The target was the AsnC family transcriptional regulator from a Marinimicrobia bacterium.

Target sequence: MLDKKDIKLLELLQADGRMTAKDAAEQVDMSIPATAERIKKLVETGHIHDFRAVVDPKKAGYDVTSFILVVMASSDYYEEFVSHAEESDEILECHSITGEGSHILKVRLRDTSELEGLLRKVQSWEGIVRTHTMVVMTTFKEKTQLVVEE

Starting binder sequence: GPVVILPLDDENVEAIPDETARRLSRQFMKDIEEERKSYQKQGYRIKSVRKEMWMEGKNLYAFAIITMTDKDGENALIVMNMFKITGVKQN

All structures and outcomes described here were computational predictions, and none came from an assay.

## Leucine to isoleucine at position 77

Against the target, the L77I variant was predicted to perform far worse than the parent sequence, initially the starting design. Binder Leu77, in the third strand, had rested against Met137 in a target loop. With isoleucine there, the complex could not be modelled with confidence, so no new contacts could be assigned. Isoleucine branches closer to the backbone than leucine and may have crowded this spot, although that remained conjecture. The substitution was discarded.

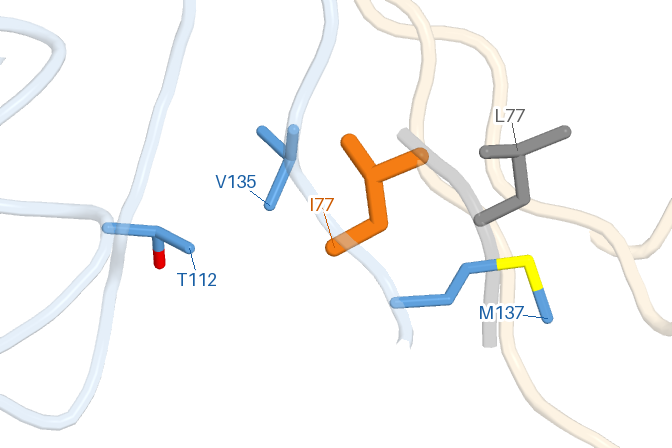
L77I is shown laid onto the parent's pose near Thr112, Val135 and Met137, with the old side chain gray, the new one orange and target residues blue. Throughout, dashed lines are the polar contacts of just the one model drawn; the text goes by what most predictions agree on, which may be fewer bonds.

## Leucine to glycine at position 77

Variant L77G gave a gain in predicted affinity. Lacking a side chain, Gly77 only grazed target Met137, but binder Tyr44 now lay against that methionine. Binder Ile78 also gained contact with target Thr112, and binder Lys84 formed a hydrogen bond to the backbone of target Ile128. Removing the leucine may have given the neighboring residues room to settle against the target. L77G was carried forward into the parent sequence.

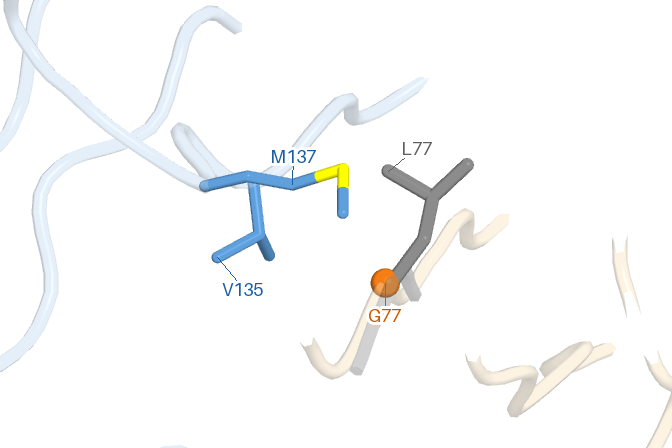
L77G is shown with target Val135 and Met137.

## Tyrosine to threonine at position 61

Computed affinity after Y61T stood below that of the parent sequence. Tyr61, in the binder's second strand, had leaned against Gln123 in a target helix, and threonine touched the same residue. The contacts alone therefore did not explain the decline, though a small side chain plausibly covered the glutamine less fully than an aromatic ring. Tyr61 was retained.

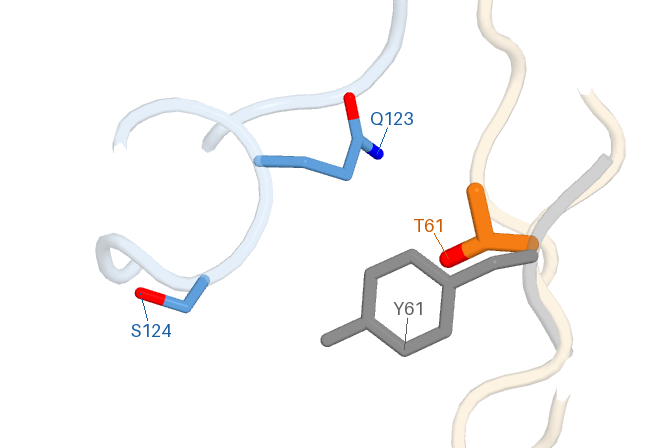
Y61T is shown with target Gln123 and Ser124.

## Glutamate to glutamine at position 35

Bearing the E35Q substitution, the binder was predicted to bind the target less strongly. Glu35, in the binder's second helix, had made a hydrogen bond to His132 in a target strand, whereas glutamine scarcely reached it. Binder Asn81 formed a hydrogen bond to the histidine instead, but binder Val79 lost contact with it, and binder Lys84 lost its bond to the backbone of target Ile128. Since the two side chains are similar in size, the charged carboxylate was probably the better partner for histidine. Glu35 stayed.

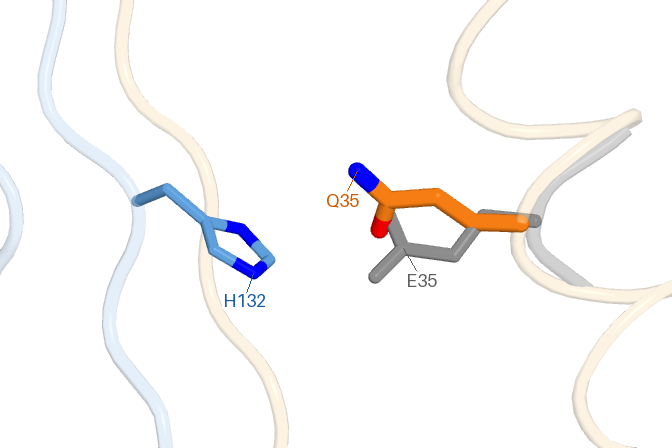
E35Q is shown with target His132.

## Tyrosine to phenylalanine at position 61

With Y61F, recognition of the target was expected to continue essentially unaltered. Phenylalanine kept the contact with target Gln123 and added one with Ser124, while binder Arg50 no longer sat near the like charge of target Arg120. Neither change brought a clear benefit. Taken with the threonine variant, this suggested that the ring mattered at position 61 and the tyrosine hydroxyl was dispensable. The parent sequence kept Tyr61.

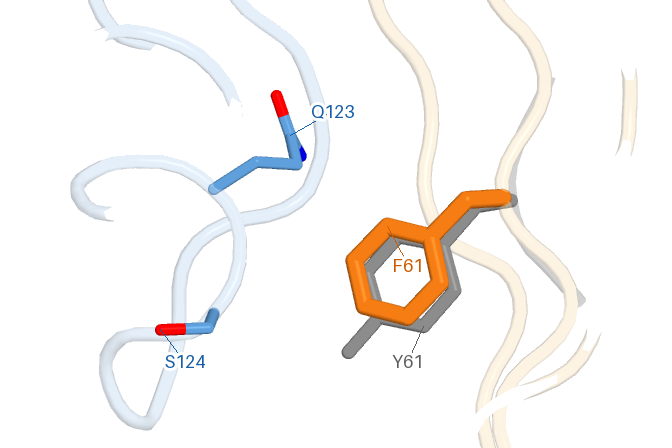
Y61F is shown with target Gln123 and Ser124.

## Phenylalanine to asparagine at position 63

The F63N variant was predicted to perform far worse against the target than the parent sequence. Phe63, in the binder's second strand, had lain against Glu116 in the target helix, but asparagine made only glancing contact with Glu116 and Arg120. Binder Met80 also lost contact with Glu116, binder Phe83 withdrew from target Val129 and Arg130, and binder Glu52 came near the like charge of Glu116. A new salt bridge between binder Asp31 and target Arg130 did not make up the deficit.

Even a charged residue such as glutamate has methylene groups that a ring can cover. The spread of the changes suggested that Phe63 also helped hold the binder's sheet in place against the target. The substitution was dropped.

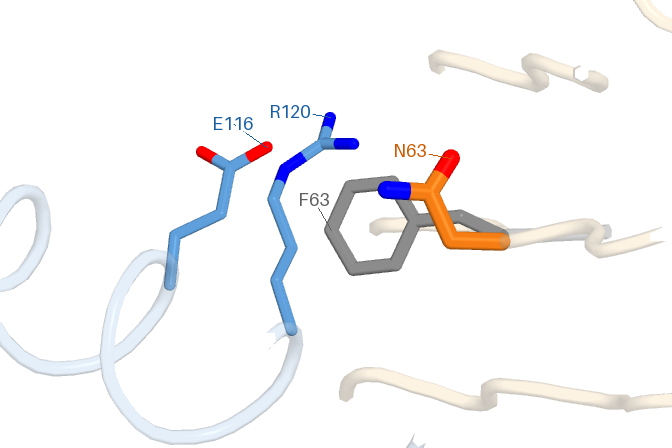
F63N is shown with target Glu116 and Arg120.

## Lysine to histidine at position 84

Variant K84H showed a loss of predicted affinity. Lys84, in the binder's third strand, had touched target Gln123 and donated hydrogen bonds to the backbone of Gln123, Trp125 and Ile128, where the target helix gives way to a loop. Histidine lay against Gln123 and Ile128, bonded to the side chain of the former and the backbone of the latter, and preserved the main-chain pairing with target Val129. However, the bonds to the Gln123 and Trp125 backbone disappeared, as did the contact between binder Phe83 and Val129.

Carbonyl oxygens exposed at the end of a helix attract positive groups. Lysine's long, flexible, charged side chain probably reached them in a way that a short ring could not. Lys84 was kept.

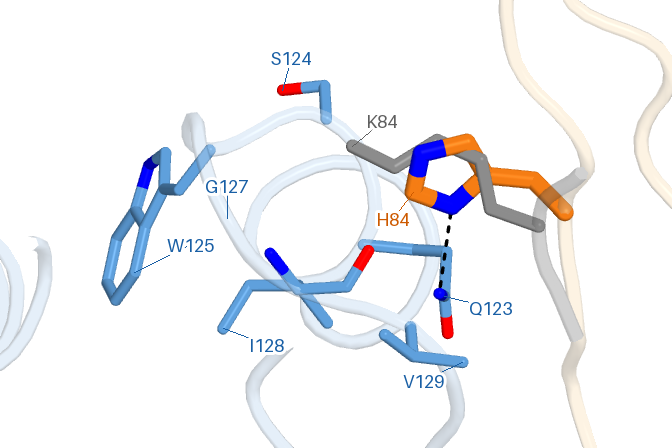
K84H is shown with target Gln123, Ser124, Trp125, Gly127, Ile128 and Val129.

## Phenylalanine to leucine at position 83

Modelled affinity after F83L stood above that of the parent sequence. In the binder's third strand, leucine met the same target residues as phenylalanine had, Val129 and Arg130. Elsewhere, binder Ile78 lost contact with target Thr112, and binder Lys84 lost its hydrogen bond to the Ile128 backbone. These contacts did not account for the gain, although a smaller aliphatic side chain may have fitted more comfortably beside the target strand. F83L joined L77G in the parent sequence.

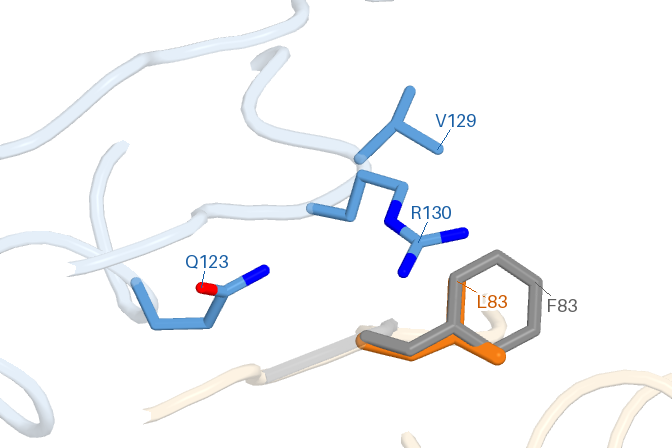
F83L is shown with target Gln123, Val129 and Arg130.

## Lysine to tyrosine at position 84

Carrying K84Y, the binder was predicted to bind the target much less strongly. In the parent, Lys84 had bonded to the backbone of target Gln123 and Trp125 and paired through its main chain with Val129. The tyrosine variant yielded no reliable arrangement of the two proteins, so its contacts were unknown. As with histidine, the likely difficulty was that a rigid ring could not deliver a positive charge to the end of the helix, and the greater bulk of tyrosine may have compounded it. Lys84 again remained.

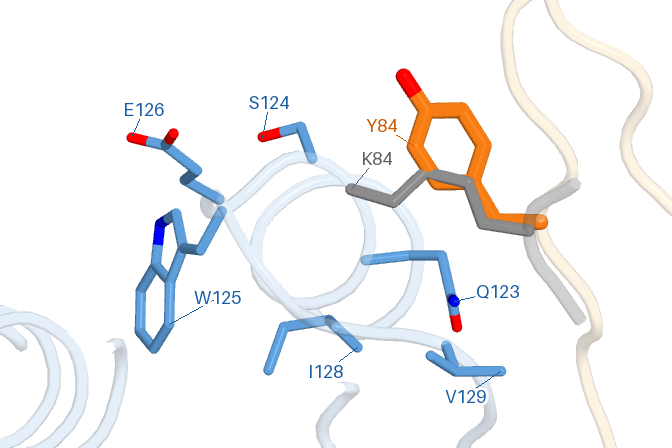
K84Y is shown with target Gln123, Ser124, Trp125, Glu126, Ile128 and Val129.

## Isoleucine to lysine at position 65

With I65K, recognition of the target was expected to improve. Ile65, in the binder's second strand, had only brushed target Glu116, whereas lysine formed a salt bridge with it. Binder Ile78 regained contact with target Thr112, while binder Lys84 no longer lay closely against Gln123. The benefit probably came from exchanging an underused hydrophobic side chain for one with the length and charge to engage the carboxylate. I65K was added to the parent sequence, alongside L77G and F83L.

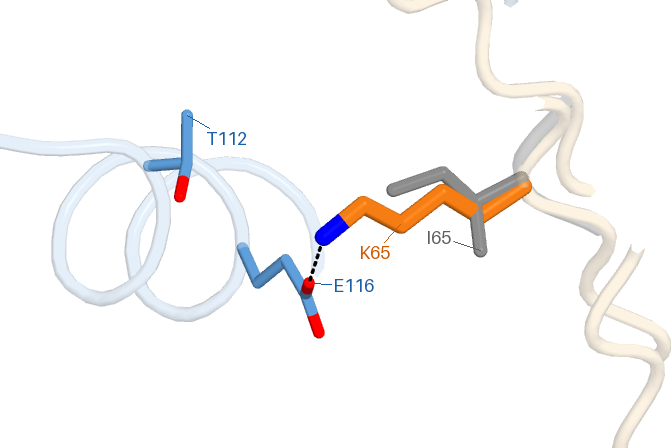
I65K is shown with target Thr112 and Glu116.

## Glutamate to aspartate at position 56

Against the target, the E56D variant was predicted to perform on par with the parent sequence. Neither side chain at this position in the binder's first strand made a persistent contact with the target. Shortening it while preserving its charge apparently left the interface undisturbed, and the substitution was not adopted.

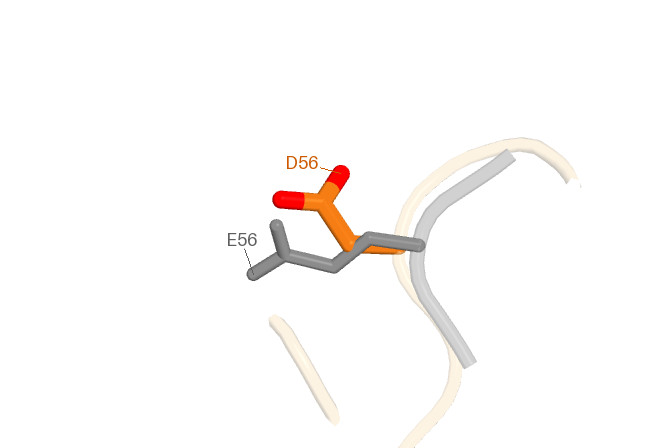
E56D is shown with no target residue near enough to be drawn.

## Asparagine to aspartate at position 59

Variant N59D left predicted affinity at parity. Position 59, in the binder's second strand, had no lasting target partner with either residue. The added negative charge was presumably too remote to matter, and the parent sequence kept Asn59.

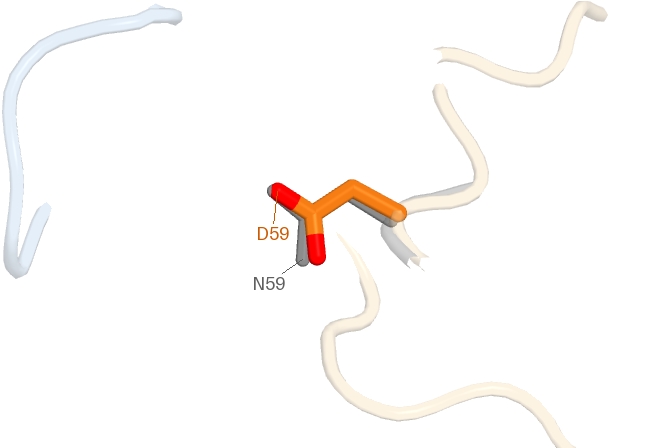
N59D is shown with no target residue within drawing range.

## Glycine to asparagine at position 87

Computed affinity after G87N stood about level with that of the parent sequence. Gly87 lay in the loop following the binder's third strand, and neither it nor asparagine engaged the target consistently. The loop seemed to tolerate a side chain without profiting from it, so Gly87 remained.

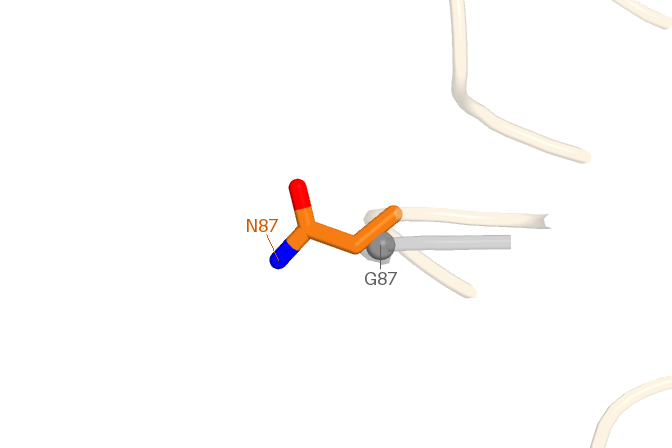
G87N is shown without any nearby target residue.

## Alanine to leucine at position 62

Bearing A62L, the binder was predicted to bind the target with much the same strength. Although position 62 lay between the interface residues Tyr61 and Phe63, neither alanine nor leucine held a contact with the target. Successive side chains in a strand point to opposite faces, so the extra bulk probably projected away from the surface used by those rings. A62L was not carried forward.

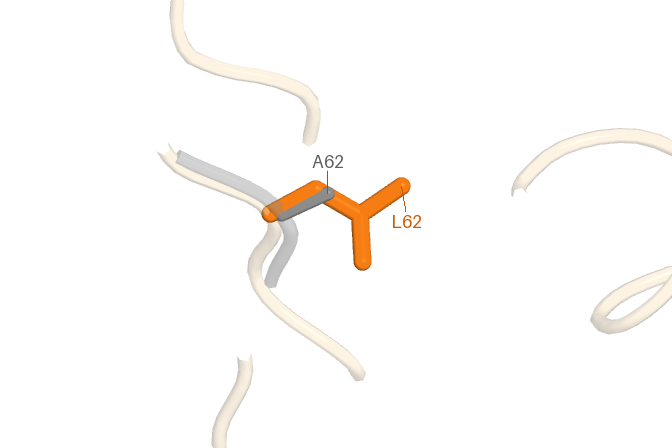
A62L is shown with no target residue close enough to appear.

## Leucine to isoleucine at position 83

With L83I, recognition of the target was expected to remain about the same. Binder Leu83 had touched target Val129 and Arg130, while isoleucine kept only the Arg130 contact. The position thus appeared to prefer a medium-sized aliphatic side chain to phenylalanine, with little regard for its branching. Leu83 was retained.

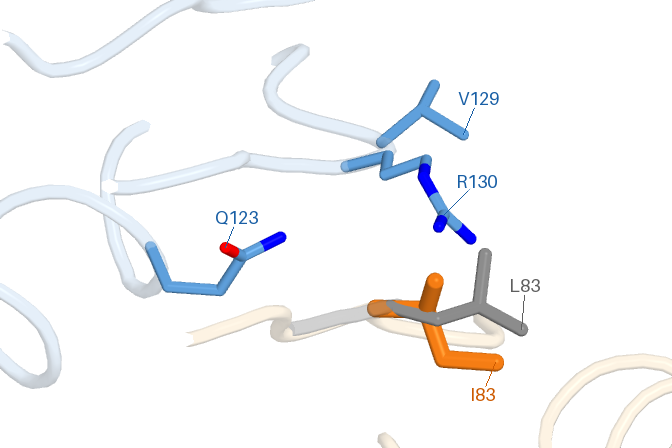
L83I is shown with target Gln123, Val129 and Arg130.

## The resulting design and the target's preferences

The best design overall carried I65K + L77G + F83L. Its interface was modelled with confidence, and it was predicted to bind far better than the starting design.

Final binder sequence: GPVVILPLDDENVEAIPDETARRLSRQFMKDIEEERKSYQKQGYRIKSVRKEMWMEGKNLYAFAKITMTDKDGENAGIVMNMLKITGVKQN

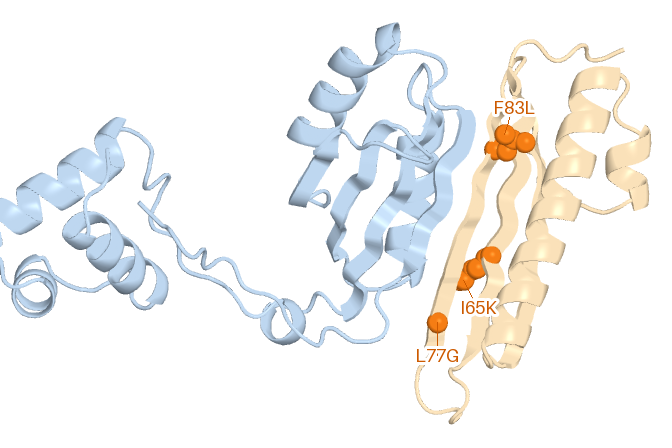
The whole final complex is shown with the target pale blue, the binder pale orange and the side chains that differ from the start as orange spheres.

The predictions favored a binder that laid its third strand along the target's strand, with backbone hydrogen bonds from binder Ile78, Met80, Met82 and Lys84 to target Val135, Thr133, Thr131 and Val129, respectively. The two methionines also reached the target helix, together covering Leu115, Glu116, Leu119, Arg120 and Gln123. Nearby, binder Arg50 paired with Glu116, while Glu52 and Trp54 engaged Arg120. Apart from Lys84, these binder residues were never varied, so their importance was inferred from the structures alone.

Among the positions tested, the predictions favored aromatic rings at 61 and 63 against the helix, lysine at 65 opposite target Glu116, lysine at 84 for the backbone at the helix end, and glutamate at 35 for target His132. They preferred leucine or isoleucine to phenylalanine at 83, and glycine at 77, where binder Tyr44 could take over the contact with target Met137. They argued against small polar residues at 61 and 63, histidine or tyrosine at 84, glutamine at 35 and isoleucine at 77. The substitutions tried outside the interface, at 56, 59, 62 and 87, offered no predicted advantage.